A small helix flanked by loops and strands poses an awkward chemical problem. At this site on a DUF427 domain-containing protein from Herpetosiphon, alanines, valines and a methionine lie among charged and polar groups, so a binder has to cover nonpolar surface while compensating any polar atoms it takes out of water. The binder here is a nanobody, numbered sequentially along its chain, as is the target.

Target sequence: MLREISIKAKHDNATLAKGIETQSVFRLEGNWYFDQAAVDMHNLRVTERTYVCPHKGTCFWIDLVTDAGVVADVGWVYTIVKPNYEHIKDKIAFYGGNRHATAEA

Starting nanobody: QVQLVESGGGLVQAGGSLRLSCAASGITIRSFLMAWYRQDPGKQRALVARINGLNLIYYDDSVKGRFTISRDNAKNTVHLQMNSLKPEDTAVYYCNALRSFDGLNYWGQGTQVTVSS

Co-folded model of the target and the binder:
Amino acid sequence: MLREISIKAKHDNATLAKGIETQSVFRLEGNWYFDQAAVDMHNLRVTERTYVCPHKGTCFWIDLVTDAGVVADVGWVYTIVKPNYEHIKDKIAFYGGNRHATAEA
Amino acid sequence: QVQLVESGGGLVQAGGSLRLSCAASGITIRSFLMAWYRQDPGKQRALVARINGLNLIYYDDSVKGRFTISRDNAKNTVHLQMNSLKPEDTAVYYCNALRSFDGLNYWGQGTQVTVSS
């Protein structure tokens, strides 16, 4: 039986991403990596802030725009990947579990 | 009712340019993975270029450096600027809007591009 994974914005309970595990989303190091079509990007903004992971590559942080303001670093996207990490390239990632601005459901 | 309406196709000589437009109604394009596909007679549609709401862009290798996909959120329109056109670019071009988590997949009716030698 395939699991459906959803990421909800806490401020308004809107679905930011939803996918079927192994099909349009997968788990890596406790976090969820979604195919682009599985993400509603209306209120998401990729930023110029980066993180360089020694193993995975370079990602850009993604912010969430709300009526009350911008919430930083709710997700990320690796646009440059190292060998053995091609499968995460350009996937939209969110934290697993219950976080400050988002919740896994 | 959702509509994607393509325009800007036509007949052009090799080396020329065309700008395709896809005007969307009934959806907000920023929420979708937007794409241009082409279809040759008797073949399945093939991806040409794709842009998402974060401006992450993909191009098929055959069009890199010649085509540019862009999005105008204010006009709810996606464009394909086609430069240095070749006869092999001749095809019907379709606009596509995909959001798989709720099963939404919309297509336009297509616009013919014909490049003469």
């Amino acid at each position: 039986m395939l699991r459906e994974i959803s990421i909800k914005a806490k401020h308004d309970n809107a679905t930011l991403a939803k996918g079927i595990e192994t099909q349009s989303v997968f788990r890596l190091e406790g976090n969820w990596y979604f195919d682009q079509a599985a993400v509603d990007m209306h209120n998401l903004r990729v930023t110029e802030r980066t993180y360089v992971c020694p193993h995975k590559g370079t990602c850009f942080w993604i912010d969430l725009v709300t009526d009350a303001g911008v919430v930083a670093d709710v997700g990320w996207v690796y646009t440059i990947v190292k060998p053995n990490y091609e499968h995460i390239k350009d996937k939209i990632a969110f934290y697993g579990g219950n976080r400050h601005a988002t919740a896994e459901a | 009712q959702v509509q994607l309406v393509e325009s800007g196709g036509g007949l052009v000589q090799a080396g020329g340019s065309l700008r395709l437009s896809c005007a969307a109604s009934g959806i907000t394009i920023r929420s979708f993975l937007m794409a241009w596909y082409r279809q040759d007679p008797g073949k399945q549609r093939a991806l040409v270029a794709r842009i998402n709401g974060l401006n992450l862009i993909y191009y098929d290798d055959s069009v890199k450096g010649r085509f540019t996909i862009s999005r105008d959120n204010a006009k709810n329109t996606v464009h394909l600027q086609m430069n240095s056109l070749k006869p092999e670019d001749t095809a019907v071009y379709y606009c596509n809007a995909l959001r798989s988590f709720d099963g939404l997949n919309y297509w336009g009716q297509g616009t013919q591009v014909t490049v003469s030698s």

Structures and outcomes alike are computed, not measured, with each change judged from a modelled interface. Every mutant is made from, and compared with, the best design so far, called the parent.

The first mutant is T28D/F101I/L104A. In CDR1, Thr28 grazes target His42. In CDR3, Phe101 rests on target Lys18, Ala38, Val39 and Asp40, while Leu104 has no lasting contact. Relative to the parent, this mutant is predicted to bind far better, and all three changes are carried forward. Ile101 covers the same residues and adds a backbone hydrogen bond to target Lys18. Binder Arg30 gains a backbone bond with target His42 and stops packing against target Arg45. Asp28 and Ala104 add no contacts, so a better fit at 101 is plausible, but no single change can be credited.

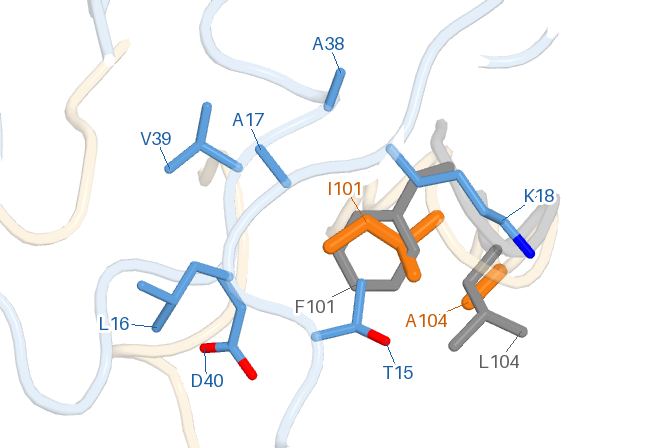
F101I and L104A near target Lys18 and Ala38 to Asp40, with old side chains gray, new ones orange and target residues blue. Dashes in these pictures mark polar contacts in a single prediction; some don't hold up in repeat predictions, and the text doesn't count them.

L33N replaces a CDR1 leucine that lies against Ala37 in the target's helix. The change seems to hurt badly, and the parent stays. No reliable bound arrangement is predicted. An alanine methyl group offers an amide no hydrogen bond, so this spot probably needs a nonpolar partner.

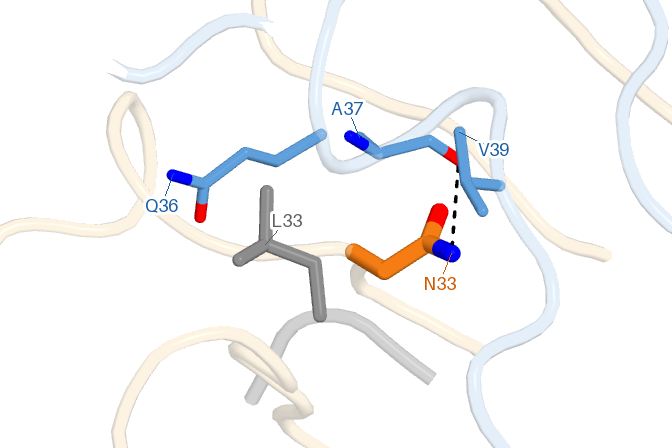
L33N beside target Gln36, Ala37 and Val39.

L56F enlarges a CDR2 leucine that leans on target Gln36. Judged against the parent, the mutant's predicted hold is much looser, and Leu56 stays. The ring still meets Gln36 and also reaches target Val77 and Thr79, but binder Arg30 loses its backbone bond with target His42. The bulk may shift the nanobody, gaining local contact at a cost elsewhere.

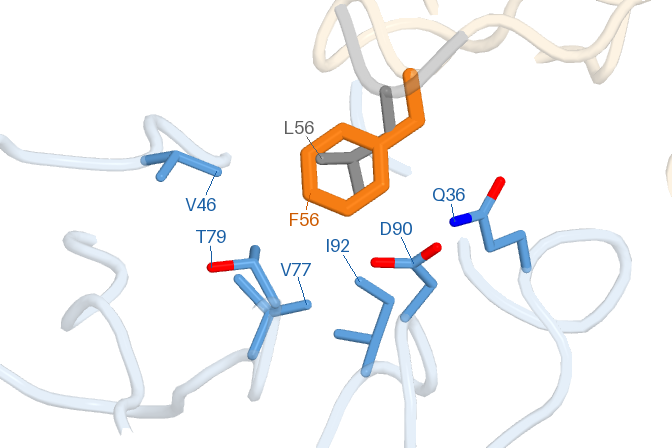
L56F with target Gln36, Val46, Val77 and Thr79.

G103N puts a side chain on a CDR3 glycine that has no persistent contact with the target. In silico, it should raise affinity, and this mutant becomes the parent. Asn103 makes no persistent contact either, so the contacts do not explain the gain. One possibility is that replacing a flexible glycine steadies the loop.

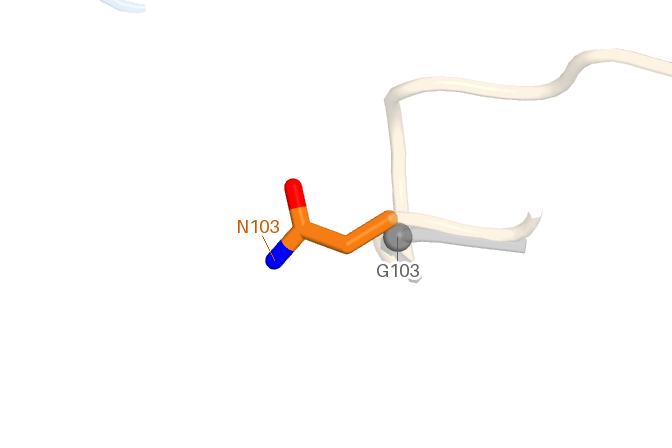
G103N, with no target residue close enough to be drawn.

R30V alters the CDR1 arginine that rests on target His42, bonds with it backbone to backbone, and sits near the like charge of target Arg45. Predicted affinity worsens sharply, so Arg30 is kept. Val30 only brushes target Met41 and His42. The backbone bond disappears, and binder Ser31 loses a hydrogen bond to His42 while binder Asp28 gains one. Any relief from repulsion seems outweighed by the short, branched valine's poorer fit.

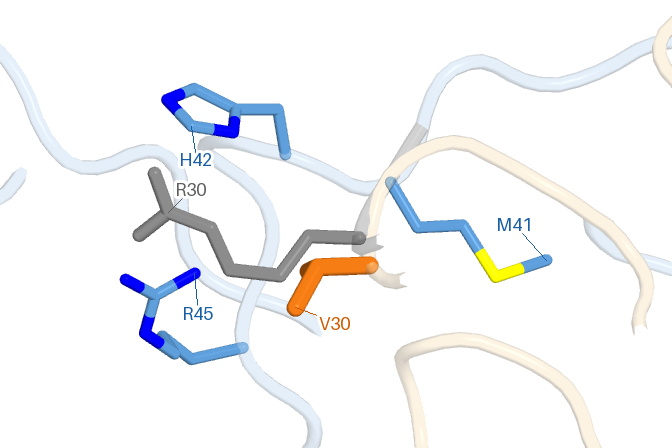
R30V near target Met41, His42 and Arg45.

N52H changes a CDR2 asparagine that hydrogen-bonds to target Gln36 and touches Met41. For the binder carrying it, the modelled association is favored over the parent's, and the change is adopted. His52 lies against target Gln36 and Met41 and bonds to the backbone of Gln36 and Val39. The ring probably suits this spot by combining a flat packing surface with nitrogens that reach the main chain. Neighbors adjust too: binder Leu56 now meets target Val46, and binder Leu54 leaves Met41.

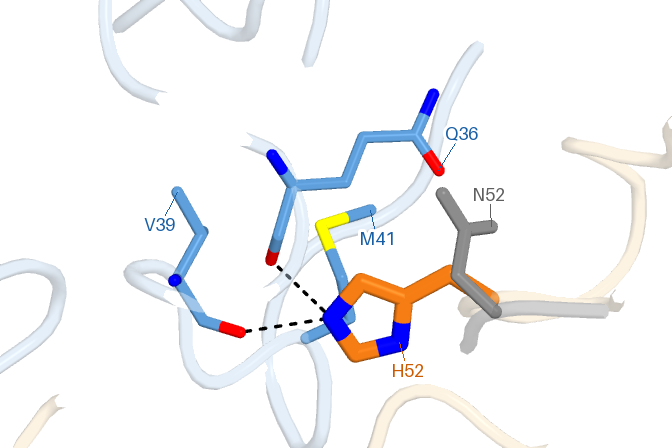
N52H among target Gln36, Val39 and Met41.

L98F places an aromatic ring where a CDR3 leucine contacts target Ala37. Relative to the parent, it is predicted to bind worse and is set aside. Phe98 still contacts Ala37 and finds no new partner. The contacts give no clear reason, though a rigid ring may fit less comfortably against the helix.

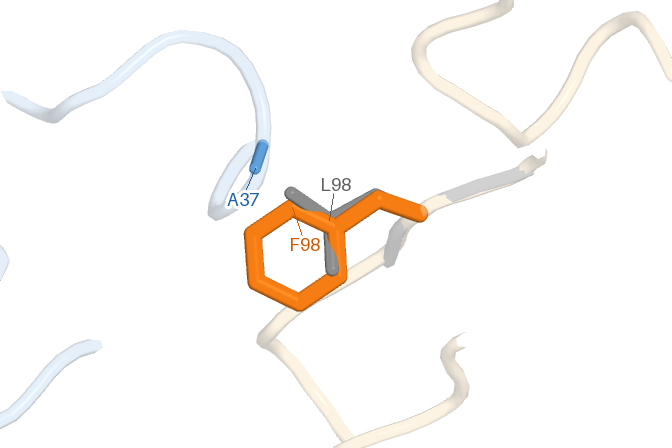
L98F next to target Ala37.

N55G removes the side chain of a CDR2 asparagine that just skims target Val46. The change seems to hurt greatly, and Asn55 stays. Gly55 has no stable contact, and although binder Leu54 and Ile101 gain interactions, Arg30 loses its bond with target His42, His52 its bond to target Val39, and Leu56 its contact with target Val46. Asn55 may therefore support the loop shape that positions other residues.

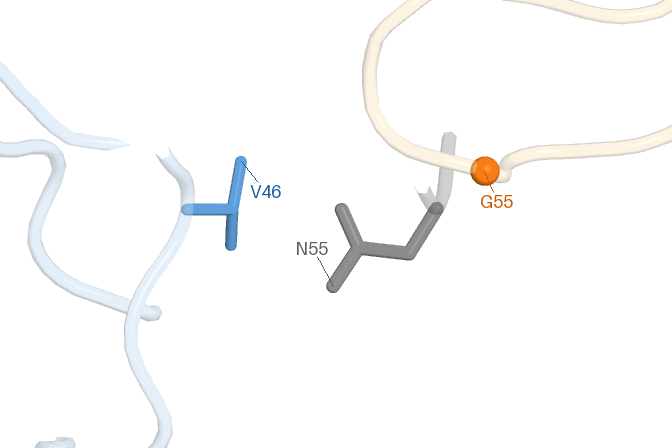
N55G near target Val46.

S100A takes the hydroxyl from a CDR3 serine. Ser100 sits against target Ala37, pairs with it backbone to backbone, and bonds through its side chain to the backbone of Ala37 and Ala38. The mutant's computed hold is far looser than the parent's, so it is dropped. Ala100 keeps the main-chain bond and touches both alanines, but that packing apparently cannot replace the hydroxyl's bonds.

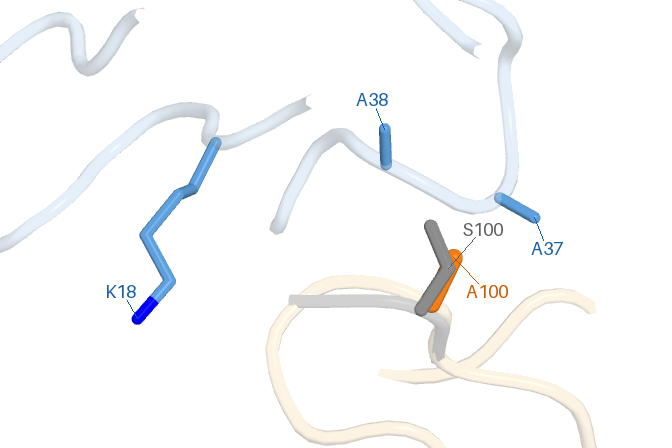
S100A with target Lys18, Ala37 and Ala38.

R99K keeps the positive charge of a CDR3 arginine that, in this parent, only grazes target Ala37. In silico, it should leave affinity about the same, and the parent stands. Lys99 forms a salt bridge with target Asp40, and binder Ile101 gains contacts with target Thr15, Ala17 and Lys18. These bring no evident benefit, perhaps partly because a surface salt bridge barely repays the cost of displacing water.

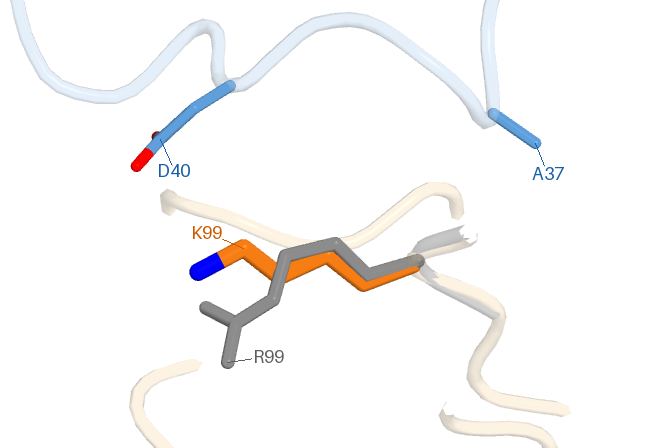
R99K beside target Ala37 and Asp40.

R50Q removes the charge from a CDR2 arginine in faint contact with target Gln36. Predicted affinity is roughly maintained, and the change is not carried forward. Gln50 touches Gln36 just as lightly, suggesting that the charge here contributes little.

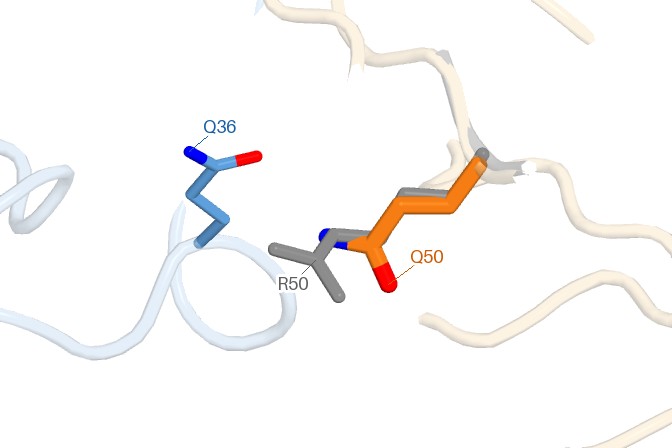
R50Q near target Gln36.

L54Y replaces a CDR2 leucine that now only brushes target Arg45. With tyrosine there, the modelled association is on par with that of the parent, which stays. Tyr54 settles on no target residue, so the position probably has room to spare.

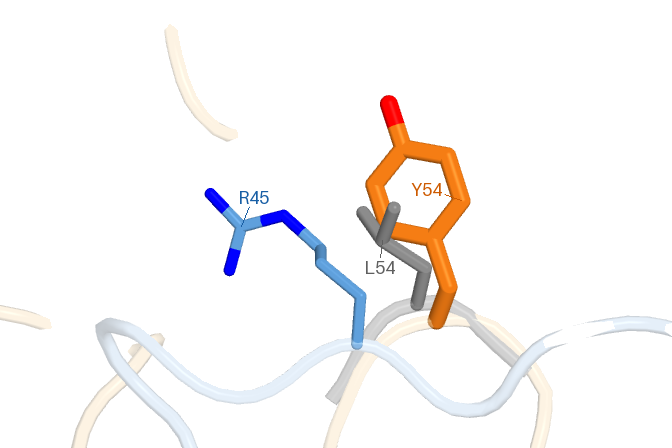
L54Y near target Arg45.

I101S puts a small polar residue in place of the CDR3 isoleucine covering target Lys18, Ala38, Val39 and Asp40. Relative to the parent, it is expected to bind far worse and is discarded. The prediction yields no dependable complex. Serine is likely too short and polar to cover this patch, where even the charged residues offer hydrocarbon stems.

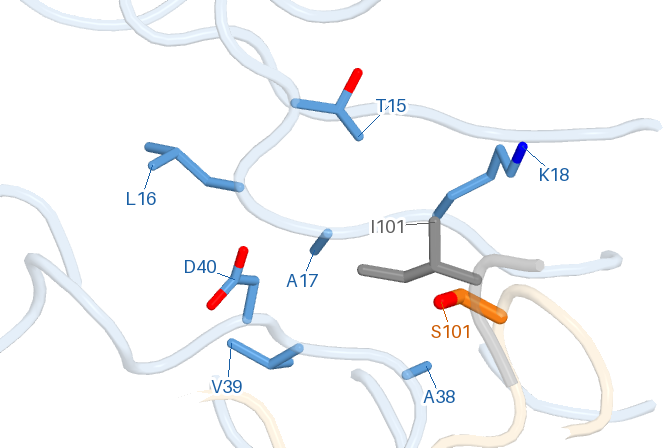
I101S with target Thr15 to Lys18 and Ala38 to Asp40.

S31P/H52R/I101L changes every CDR. Ser31 hydrogen-bonds to target Asp40, His52 bonds to the backbone of target Gln36 and Val39, and Ile101 covers the patch beside target Lys18. Together the changes seem to hurt severely, and none is kept. No trustworthy placement emerges. Proline lacks serine's hydroxyl, and arginine may be too long to reproduce histidine's bonds, but the blame cannot be divided.

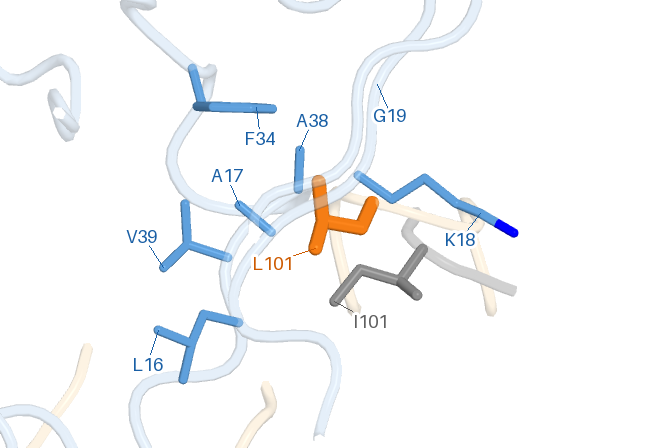
I101L in the triple mutant, laid onto the parent's pose, near target Lys18, Phe34, Ala38 and Val39.

S100G strips away the CDR3 serine side chain that bonds to the backbone of target Ala37 and Ala38. Against the parent, the predicted hold is looser, and Ser100 stays. Gly100 retains only the main-chain bond with Ala37, while binder Ile101 trades target Val39 for Thr15. Both glycine and alanine lose ground, which points to the hydroxyl, though the contacts leave unclear why glycine costs less.

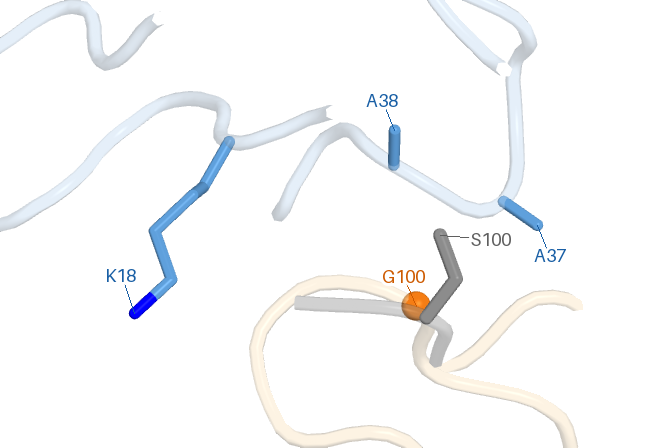
S100G with target Lys18, Ala37 and Ala38.

D28S neutralizes the CDR1 aspartate that skims target His42. In silico, it should not appreciably alter affinity, so Asp28 remains. Ser28 makes the same glancing contact, which suggests that this parent does not depend on a negative charge here.

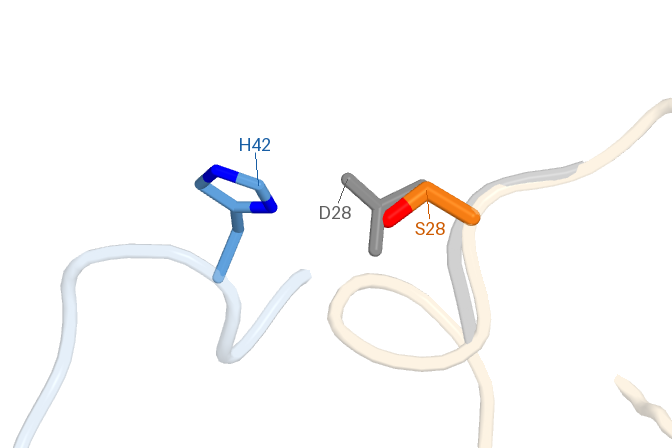
D28S beside target His42.

L33T/L56V/L98M replaces a leucine in each CDR. Leu33 and Leu98 lie against target Ala37, and Leu56 against target Val46. Expected affinity worsens greatly, and the leucines stay. The mutant cannot be placed on the target with confidence. The shorter threonine and valine may leave gaps, although no change is tested alone.

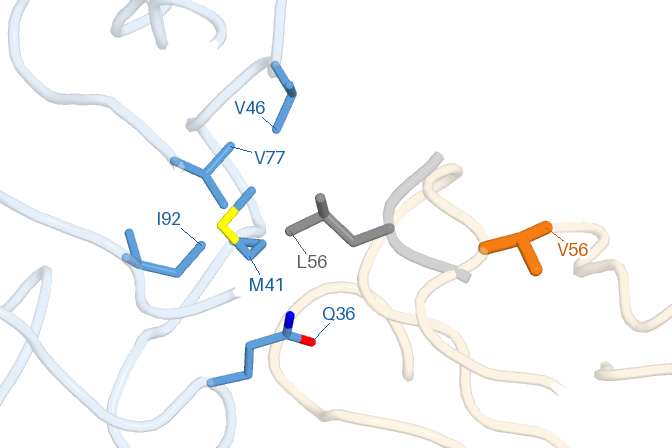
L56V in the triple mutant, laid onto the parent's pose, near target Gln36, Met41, Val46, Val77 and Ile92.

I101L, now on its own, swaps the CDR3 isoleucine on target Lys18, Ala38, Val39 and Asp40 for its isomer. The modelled association is disfavored relative to the parent's, and Ile101 stays. Leu101 loses Val39 while keeping the other partners. Since size and hydrophobicity hardly differ, the position of the branch probably matters.

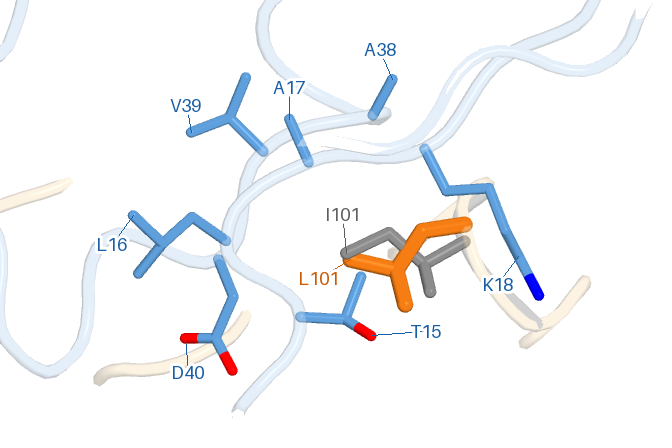
I101L with target Lys18, Ala38, Val39 and Asp40.

The best design overall carries T28D/N52H/F101I/G103N/L104A. It is predicted to bind far better than the starting nanobody, with a confidently modelled interface.

Final sequence: QVQLVESGGGLVQAGGSLRLSCAASGIDIRSFLMAWYRQDPGKQRALVARIHGLNLIYYDDSVKGRFTISRDNAKNTVHLQMNSLKPEDTAVYYCNALRSIDNANYWGQGTQVTVSS

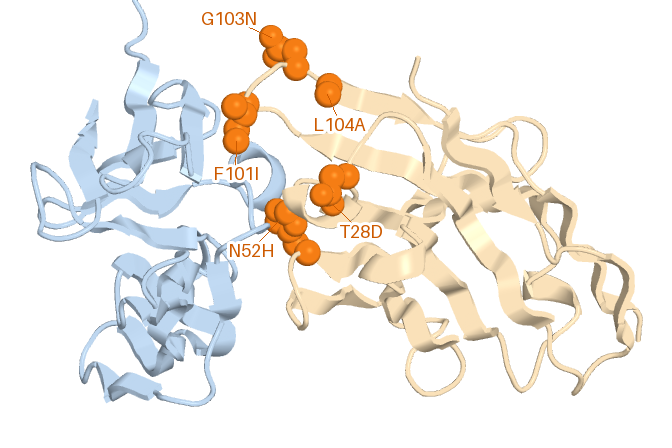
The final complex, with the target pale blue, the binder pale orange and the side chains that differ from the start as orange spheres.

The predictions favor a binder that surrounds the target's small helix with aliphatic side chains and hydrogen-bonds to its backbone. On the binder, that means leucines at 33 and 98 against target Ala37, isoleucine at 101 across target Lys18 and Ala38 to Asp40, a serine hydroxyl at 100 for the backbone of Ala37 and Ala38, and histidine at 52 for that of Gln36 and Val39. Around this core, Arg30 holds target His42, Ser31 bonds to target Asp40, and Leu56 covers target Val46. Asparagine is favored over glycine at binder positions 55 and 103 despite little direct contact, while 28, 50, 54 and 99 tolerate the replacements tried. The predictions argue against phenylalanine at 56 or 98, small polar residues at 33 or 101, leucine at 101, valine at 30, and losing the hydroxyl at 100.